Biochemist: Which surface does this minibinder cover on its target, a C_GCAxxG_C_C family protein from Candidatus Glassbacteria?

Target: MPSKAVQAESAFRGGLNCAQAILSTYGPDYGLDRGQALCLAMGLGGGFGRQGEVCGAVSGACLVLGLKLGGTGDPAEKKTKEETYRLVEAFNARFRAAHGSLLCRDLLGLELCKPADLEKARQQGLFASLCPGLVRDAARLLEELIEG

Starting binder: HKSPKELKEAEEKLALLEMHFLNNMANAEERFMDYMEEKMEAGGGNISEKSLEAGMNEFRFTQESIASAYVEDVAEVLEELAQ

Computed backbone of the complex, before any changes:
Amino acid sequence: MPSKAVQAESAFRGGLNCAQAILSTYGPDYGLDRGQALCLAMGLGGGFGRQGEVCGAVSGACLVLGLKLGGTGDPAEKKTKEETYRLVEAFNARFRAAHGSLLCRDLLGLELCKPADLEKARQQGLFASLCPGLVRDAARLLEELIEG
Amino acid sequence: HKSPKELKEAEEKLALLEMHFLNNMANAEERFMDYMEEKMEAGGGNISEKSLEAGMNEFRFTQESIASAYVEDVAEVLEELAQ
Repeated sequence: MPSKAVQAESAFRGGLNCAQAILSTYGPDYGLDRGQALCLAMGLGGGFGRQGEVCGAVSGACLVLGLKLGGTGDPAEKKTKEETYRLVEAFNARFRAAHGSLLCRDLLGLELCKPADLEKARQQGLFASLCPGLVRDAARLLEELIEG
Repeated sequence: HKSPKELKEAEEKLALLEMHFLNNMANAEERFMDYMEEKMEAGGGNISEKSLEAGMNEFRFTQESIASAYVEDVAEVLEELAQ
């Protein structure tokens, strides 16, 4: 079978946003229904609905870490909370070191909420040339942080 | 010298890669047609040259990306078989 990182990248090329690609590929391993993963991650694309905030590949990875490590989700479970935050910190540090920023607008150099910038991203093919690699890199980084 | 199990696994990988390729290409075409329809409606039955060019470029780049990824993934499977 193709690796999960390859599958996540393919899901993005197939039209899912970055967060959907990550969460729908890895979420089912931790009990999240694929359909629910797609819905939950829908608003995270383009850095929170094209606002240029945190890249969907990063926010999607954070959701997967929560599913894997978050225990019962009870805030009184401080050990699981602190371990989850530690891995998110490590993910963010490594992603930022590799790509320069966590923010969609910085990674693209465009603000997708502006119609002209969205059209420019299309004209330049950024969703075909840049974003698939970000998804694949985020997926591989996620796998490295989750020991298996 | 590859076992029957290894050959079957490679066939399954290639079949899945082909399925992803065909689905992604069909979805790319659908997204392009949806974009064109949306822009035509917003423009009262017309689409600006800029919007048309942007949509066509995105479609072309997406097709090229899907094809390039497919070729690379197939080559990897075939290389593993050759080892």

Structural biologist: Two binder helices cover the target's N-terminal region, between M1 and G15, and a second stretch between E119 and A128. All structures and outcomes here come from computation, not measurement. We compare each mutant with the parent, the best design so far.

Biochemist: Which binds more strongly, the parent or the mutant with K to F at position 13?

Structural biologist: Binder K13, in the first helix, rests against target M1. The mutant is predicted to be stronger and becomes the parent. F13 meets target P2 and V6, a nonpolar patch that probably suits a ring better than a charge. Binder H20 also gains contacts with target Q7 and S10.

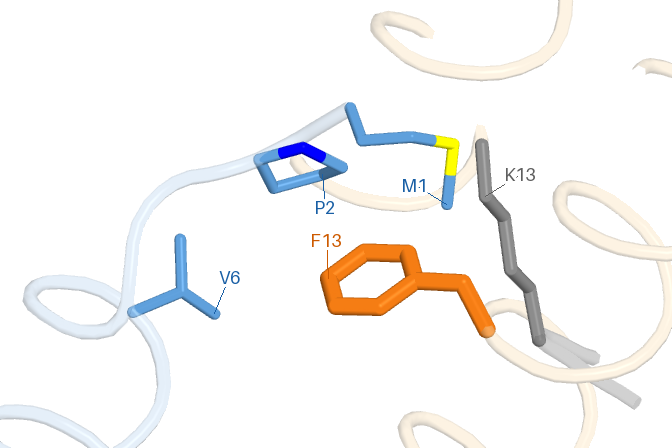
K to F at position 13 beside target M1, P2 and V6, with the old side chain gray, the new one orange and target residues blue. The close-ups each come from a single predicted structure, whose polar contacts are dashed; only those that persist from model to model count as bonds in the text.

Biochemist: Is binding impaired by N to S at position 27?

Structural biologist: N27, further along that helix, grazes target G14. Predicted binding is enhanced, so the swap stays. S27 hydrogen-bonds to the G14 backbone, perhaps because the shorter side chain fits more easily.

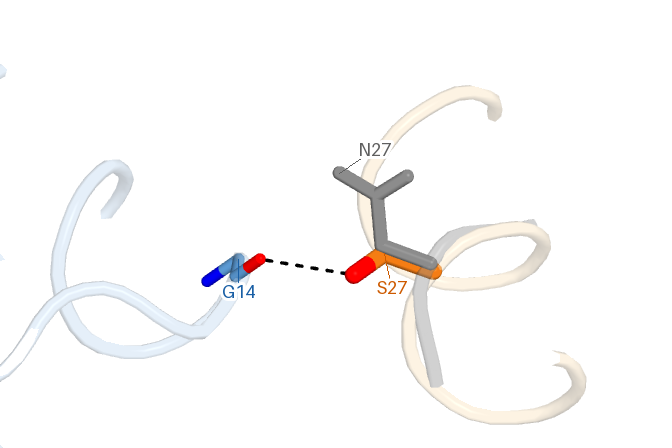
N to S at position 27 beside target G14.

Biochemist: Is L to I at position 7 worth synthesizing for tighter binding?

Structural biologist: L7, early in the first helix, has no lasting target contact. Probably not; predicted binding is unchanged and the parent stays. Isoleucine also sits outside the interface.

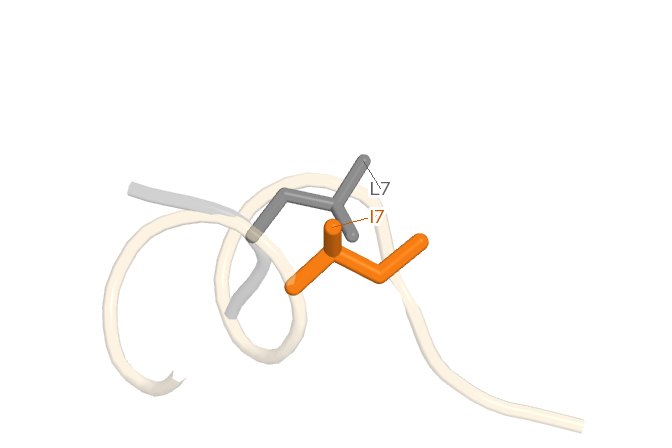
L to I at position 7, with no target residue nearby.

Biochemist: Is it beneficial to combine L to M at position 17, H to T at 20, S to T at 27 and D to Y at 73?

Structural biologist: L17 skims target V6, H20 and S27 hydrogen-bond to target S10 and G14, and D73 pairs with target R136. The combination is predicted to be highly detrimental. M17 and Y73 reach V6, and Y73 bonds to target E9, but both threonines lose the old hydrogen bonds, and binder N24 and R31 shed bonds too. Those losses may outweigh the gains.

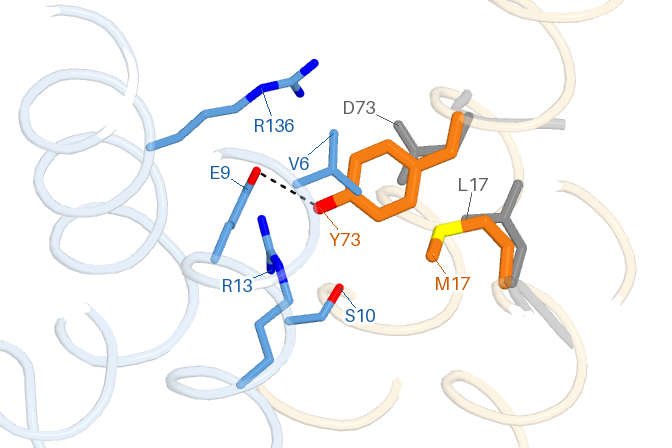
D to Y at position 73 and L to M at 17, near target V6, E9 and R136.

Biochemist: Tighter or looser after S to H at position 51?

Structural biologist: S51, in the second helix, just reaches target E119. Neither, by prediction, so serine stays. H51 leans on E119 while binder A54 loses target Q123, possibly an even trade.

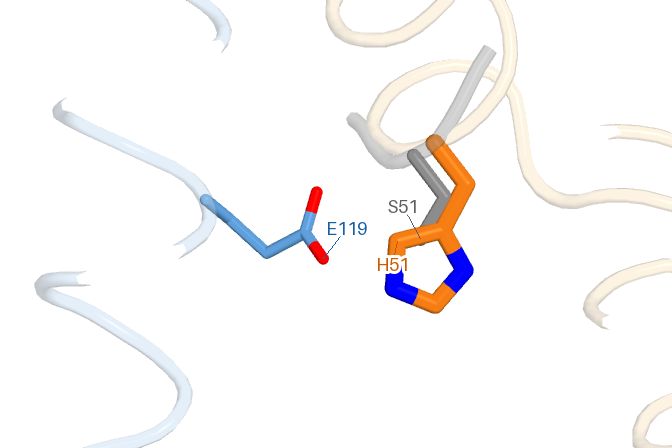
S to H at position 51 beside target E119.

Biochemist: Would affinity mature with Y to H at position 35, E to H at 53, F to R at 61 and T to F at 62?

Structural biologist: Y35 and E53 hydrogen-bond to target E119 and Q123, F61 covers target Q124 and G125, and T62 brushes target A128. Predicted affinity erodes sharply. No reliable binding arrangement emerges, so I cannot blame one swap.

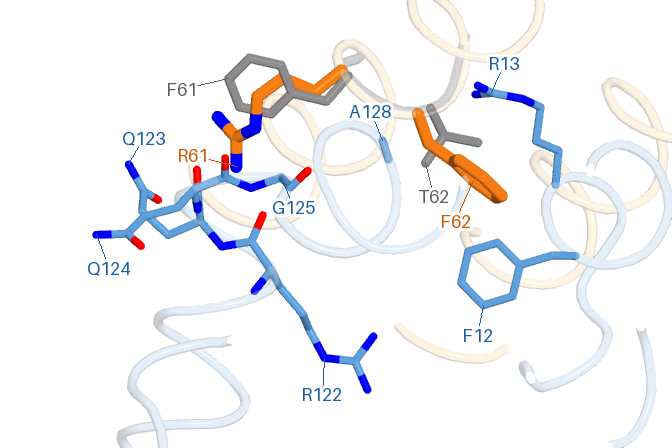
F to R at position 61 and T to F at 62, overlaid on the parent's pose near target Q124, G125 and A128.

Biochemist: How does F to Y at position 61 rank against the parent?

Structural biologist: F61 lies against target Q124 and G125. The predictions look equivalent, and the parent stays. Tyrosine keeps both contacts, its hydroxyl apparently adding little.

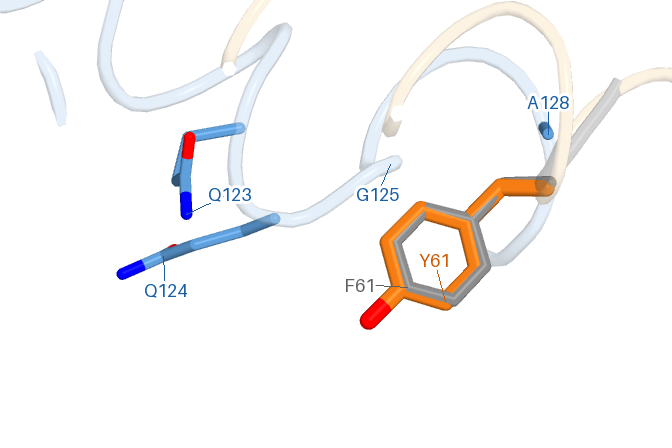
F to Y at position 61 beside target Q124 and G125.

Biochemist: Does F to H at position 61 impair binding?

Structural biologist: This replaces the same ring over target Q124 and G125. Predicted binding is preserved, without a gain to carry forward. H61 keeps only G125, suggesting the Q124 contact is dispensable.

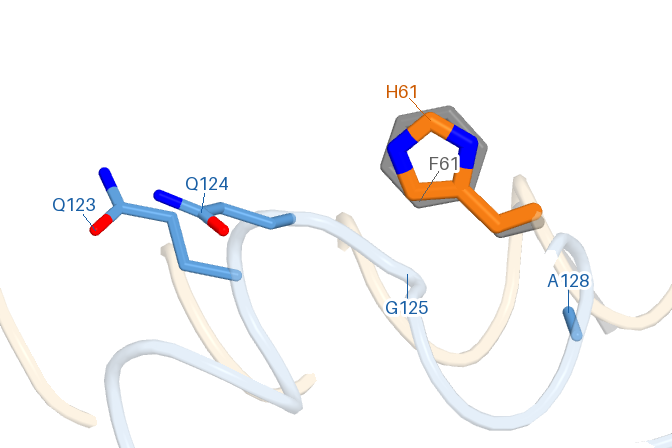
F to H at position 61 beside target Q124 and G125.

Biochemist: Should I synthesize H to L at position 20, E to Q at 53, M to E at 56 and T to D at 62?

Structural biologist: H20 and E53 hydrogen-bond to target S10 and Q123, M56 has no stable partner, and T62 grazes target A128. No, it is expected to bind far worse. Its placement is too uncertain for contacts to explain why.

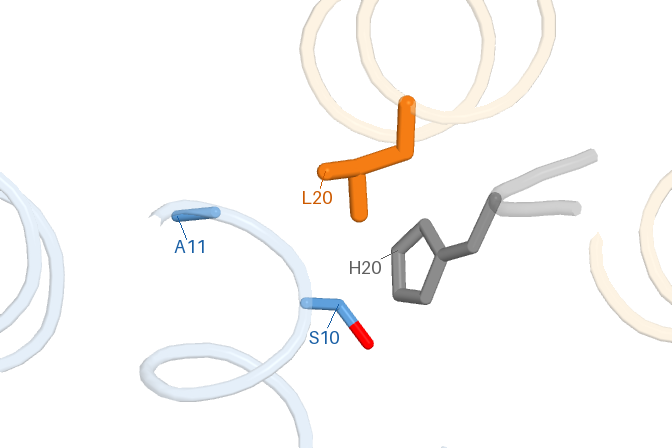
H to L at position 20 beside target S10 and A11.

Biochemist: Does engagement benefit from F to W at position 13, N to D at 24, N to R at 57 and I to V at 66?

Structural biologist: F13 now touches target M1 and P2, and I66 skims target R13. N24 and N57 bond to both backbone and side chain of target S10 and Q123, respectively. The computed effect is severely detrimental. There is no dependable pose, though losing both amides is a plausible cause.

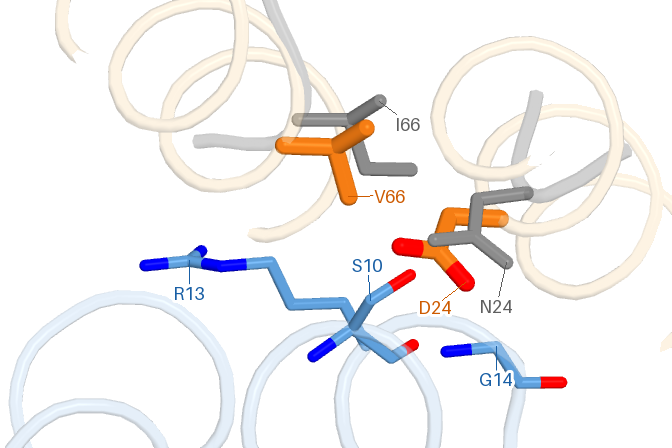
N to D at position 24 and I to V at 66, overlaid on the parent's pose near target S10, R13 and G14.

Biochemist: Tighter or looser with F to N at position 13, N to K at 24, F to D at 61 and T to S at 62?

Structural biologist: The rings cover target M1, P2, Q124 and G125, N24 bonds to target S10, and T62 brushes target A128. Much looser, in the prediction. The complex is unresolved; removing aromatic packing along with the N24 amide may cost too much.

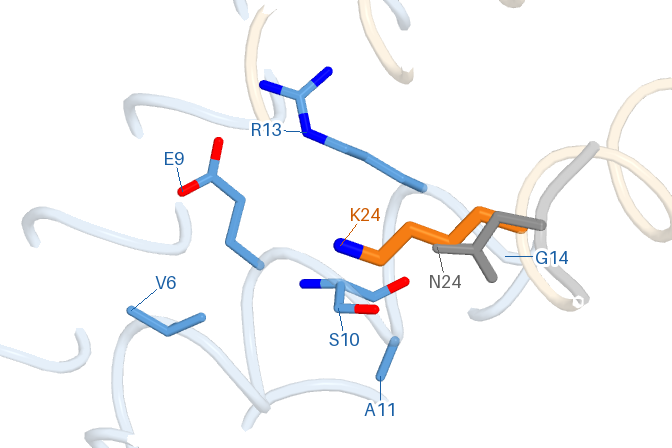
N to K at position 24, overlaid on the parent's pose near target S10 and G14.

Biochemist: Is A to V at position 69 affinity-maturing?

Structural biologist: A69, in the second helix, sits against target R13. No, it erodes predicted affinity. Valine still touches R13, so the contacts don't explain the loss, although branching near the backbone generally suits helices less well.

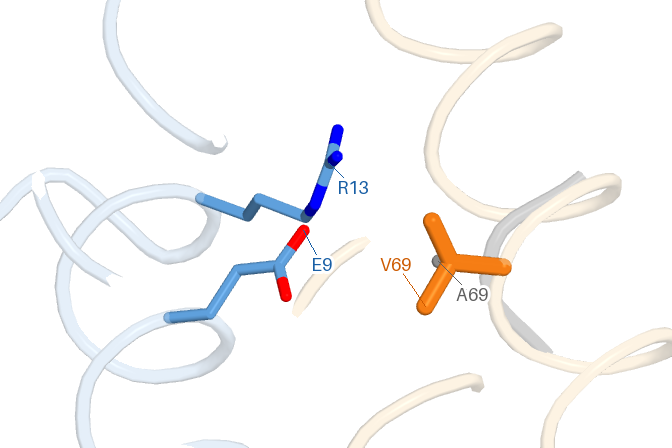
A to V at position 69 beside target E9 and R13.

Biochemist: Rank L to E at position 17, S to N at 27, E to D at 58 and A to L at 69 against the parent.

Structural biologist: L17 grazes target V6, S27 bonds to target G14, E58 forms a salt bridge with target R122, and A69 meets target R13. The parent is predicted to bind much more strongly. The mutant has no trustworthy pose, but it undoes the helpful serine swap and again enlarges position 69, and both may contribute.

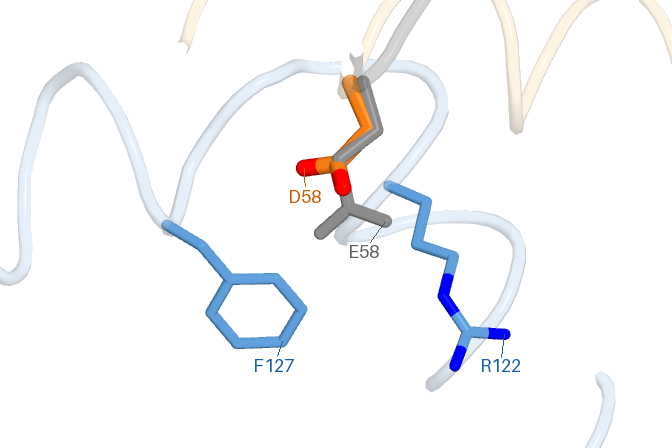
E to D at position 58 beside target R122 and F127.

Biochemist: Is binding impaired by N to Q at position 24, Y to E at 35, F to M at 61 and I to M at 66?

Structural biologist: N24 and Y35 bond to target S10 and E119, F61 covers target Q124 and G125, and I66 brushes target R13. Yes, predicted binding is badly impaired. With no settled arrangement, I can only suspect that glutamine is too long or that E119 repels the new glutamate.

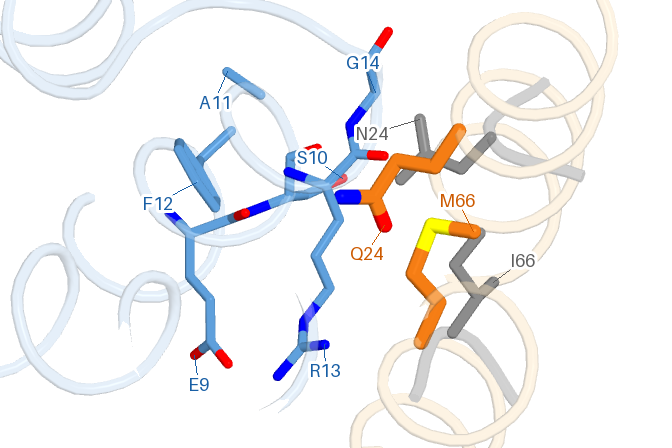
N to Q at position 24 and I to M at 66, overlaid on the parent's pose near target S10, R13 and G14.

Biochemist: Is it worth making F to Y at position 13, N to Y at 24, Y to L at 35 and S to D at 65?

Structural biologist: F13 meets target M1 and P2, while N24 bonds to target S10, Y35 to target E119, and S65 to target R13 and A128. No, modelled binding is far weaker. The pose is uncertain, but replacing hydrogen-bonding groups on both helices could be responsible.

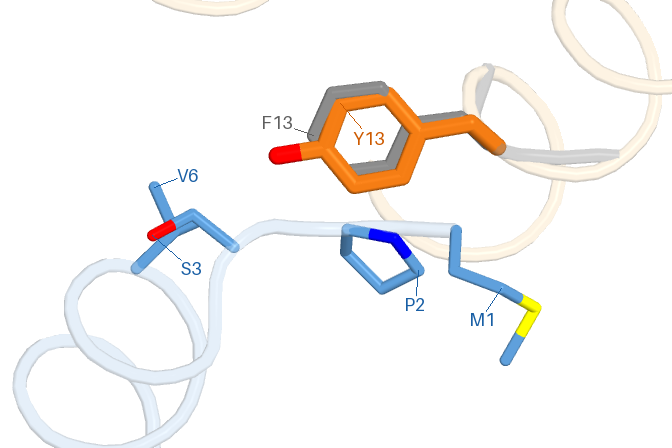
F to Y at position 13, overlaid on the parent's pose near target M1, P2 and V6.

Biochemist: Can A to W at position 54 be regarded as beneficial?

Structural biologist: A54 nestles against target Q123. No, it is predicted to be very detrimental. The binder has no convincing placement, probably because tryptophan cannot fit where a methyl group sits.

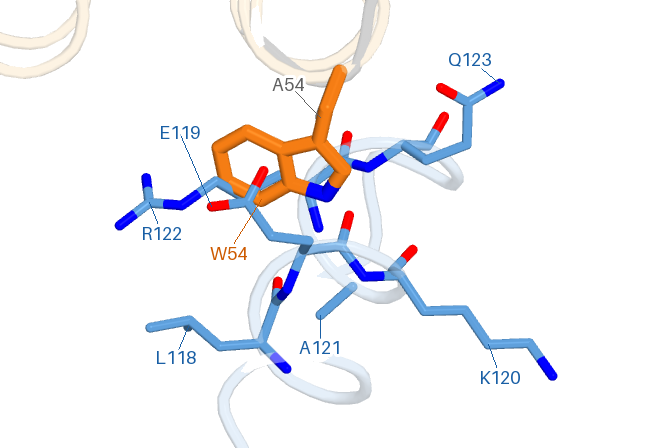
A to W at position 54, overlaid on the parent's pose near target E119, R122 and Q123.

Biochemist: Tighter or looser with H to L at position 20, F to Y at 61, Q to K at 63 and E to R at 72?

Structural biologist: H20 bonds to target S10, F61 covers target Q124 and G125, and Q63 and E72 lack steady partners. Tighter, by prediction, and all four swaps are kept. L20 rests on S10, Y61 keeps the ring contacts, and K63 stays off the interface. R72 forms a salt bridge with target E9, despite nearby target R13 and R136. That bridge may help, but only the tyrosine swap appears alone, and there it is neutral.

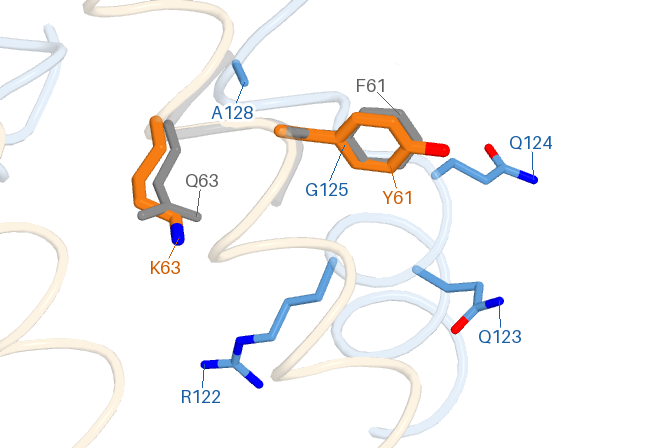
F to Y at position 61 and Q to K at 63, with target Q124, G125 and A128.

Biochemist: Which design is best overall?

Structural biologist: That mutant, carrying F13, L20, S27, Y61, K63 and R72, is predicted to bind far better than the start.

Its sequence: HKSPKELKEAEEFLALLEMLFLNNMASAEERFMDYMEEKMEAGGGNISEKSLEAGMNEFRYTKESIASAYVRDVAEVLEELAQ

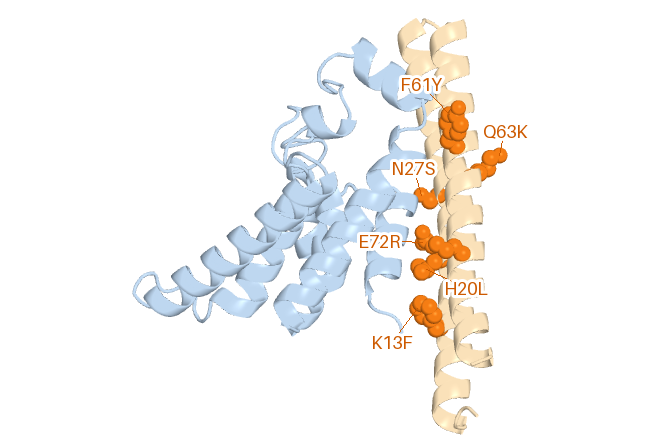
The final complex, with the target pale blue, the binder pale orange and side chains that differ from the start as orange spheres.

Biochemist: So what does this target want from a binder?

Structural biologist: The predictions favor phenylalanine at binder position 13 against the target's nonpolar N-terminal patch, and serine at 27 against the target's G14 backbone. The favored designs retain a polar framework: N24 to target S10, Y35 to target E119, E53 and N57 to target Q123, E58 to target R122, and S65 to target R13 and A128. Those positions change only in groups, so their individual importance is inferred.

Position 61 accepts phenylalanine, tyrosine or histidine, while leucine at 20 and arginine at 72 are favored as part of a combination. The predictions argue for keeping alanine at 54 and 69, and against adding bulk there or replacing several hydrogen-bonding residues at once.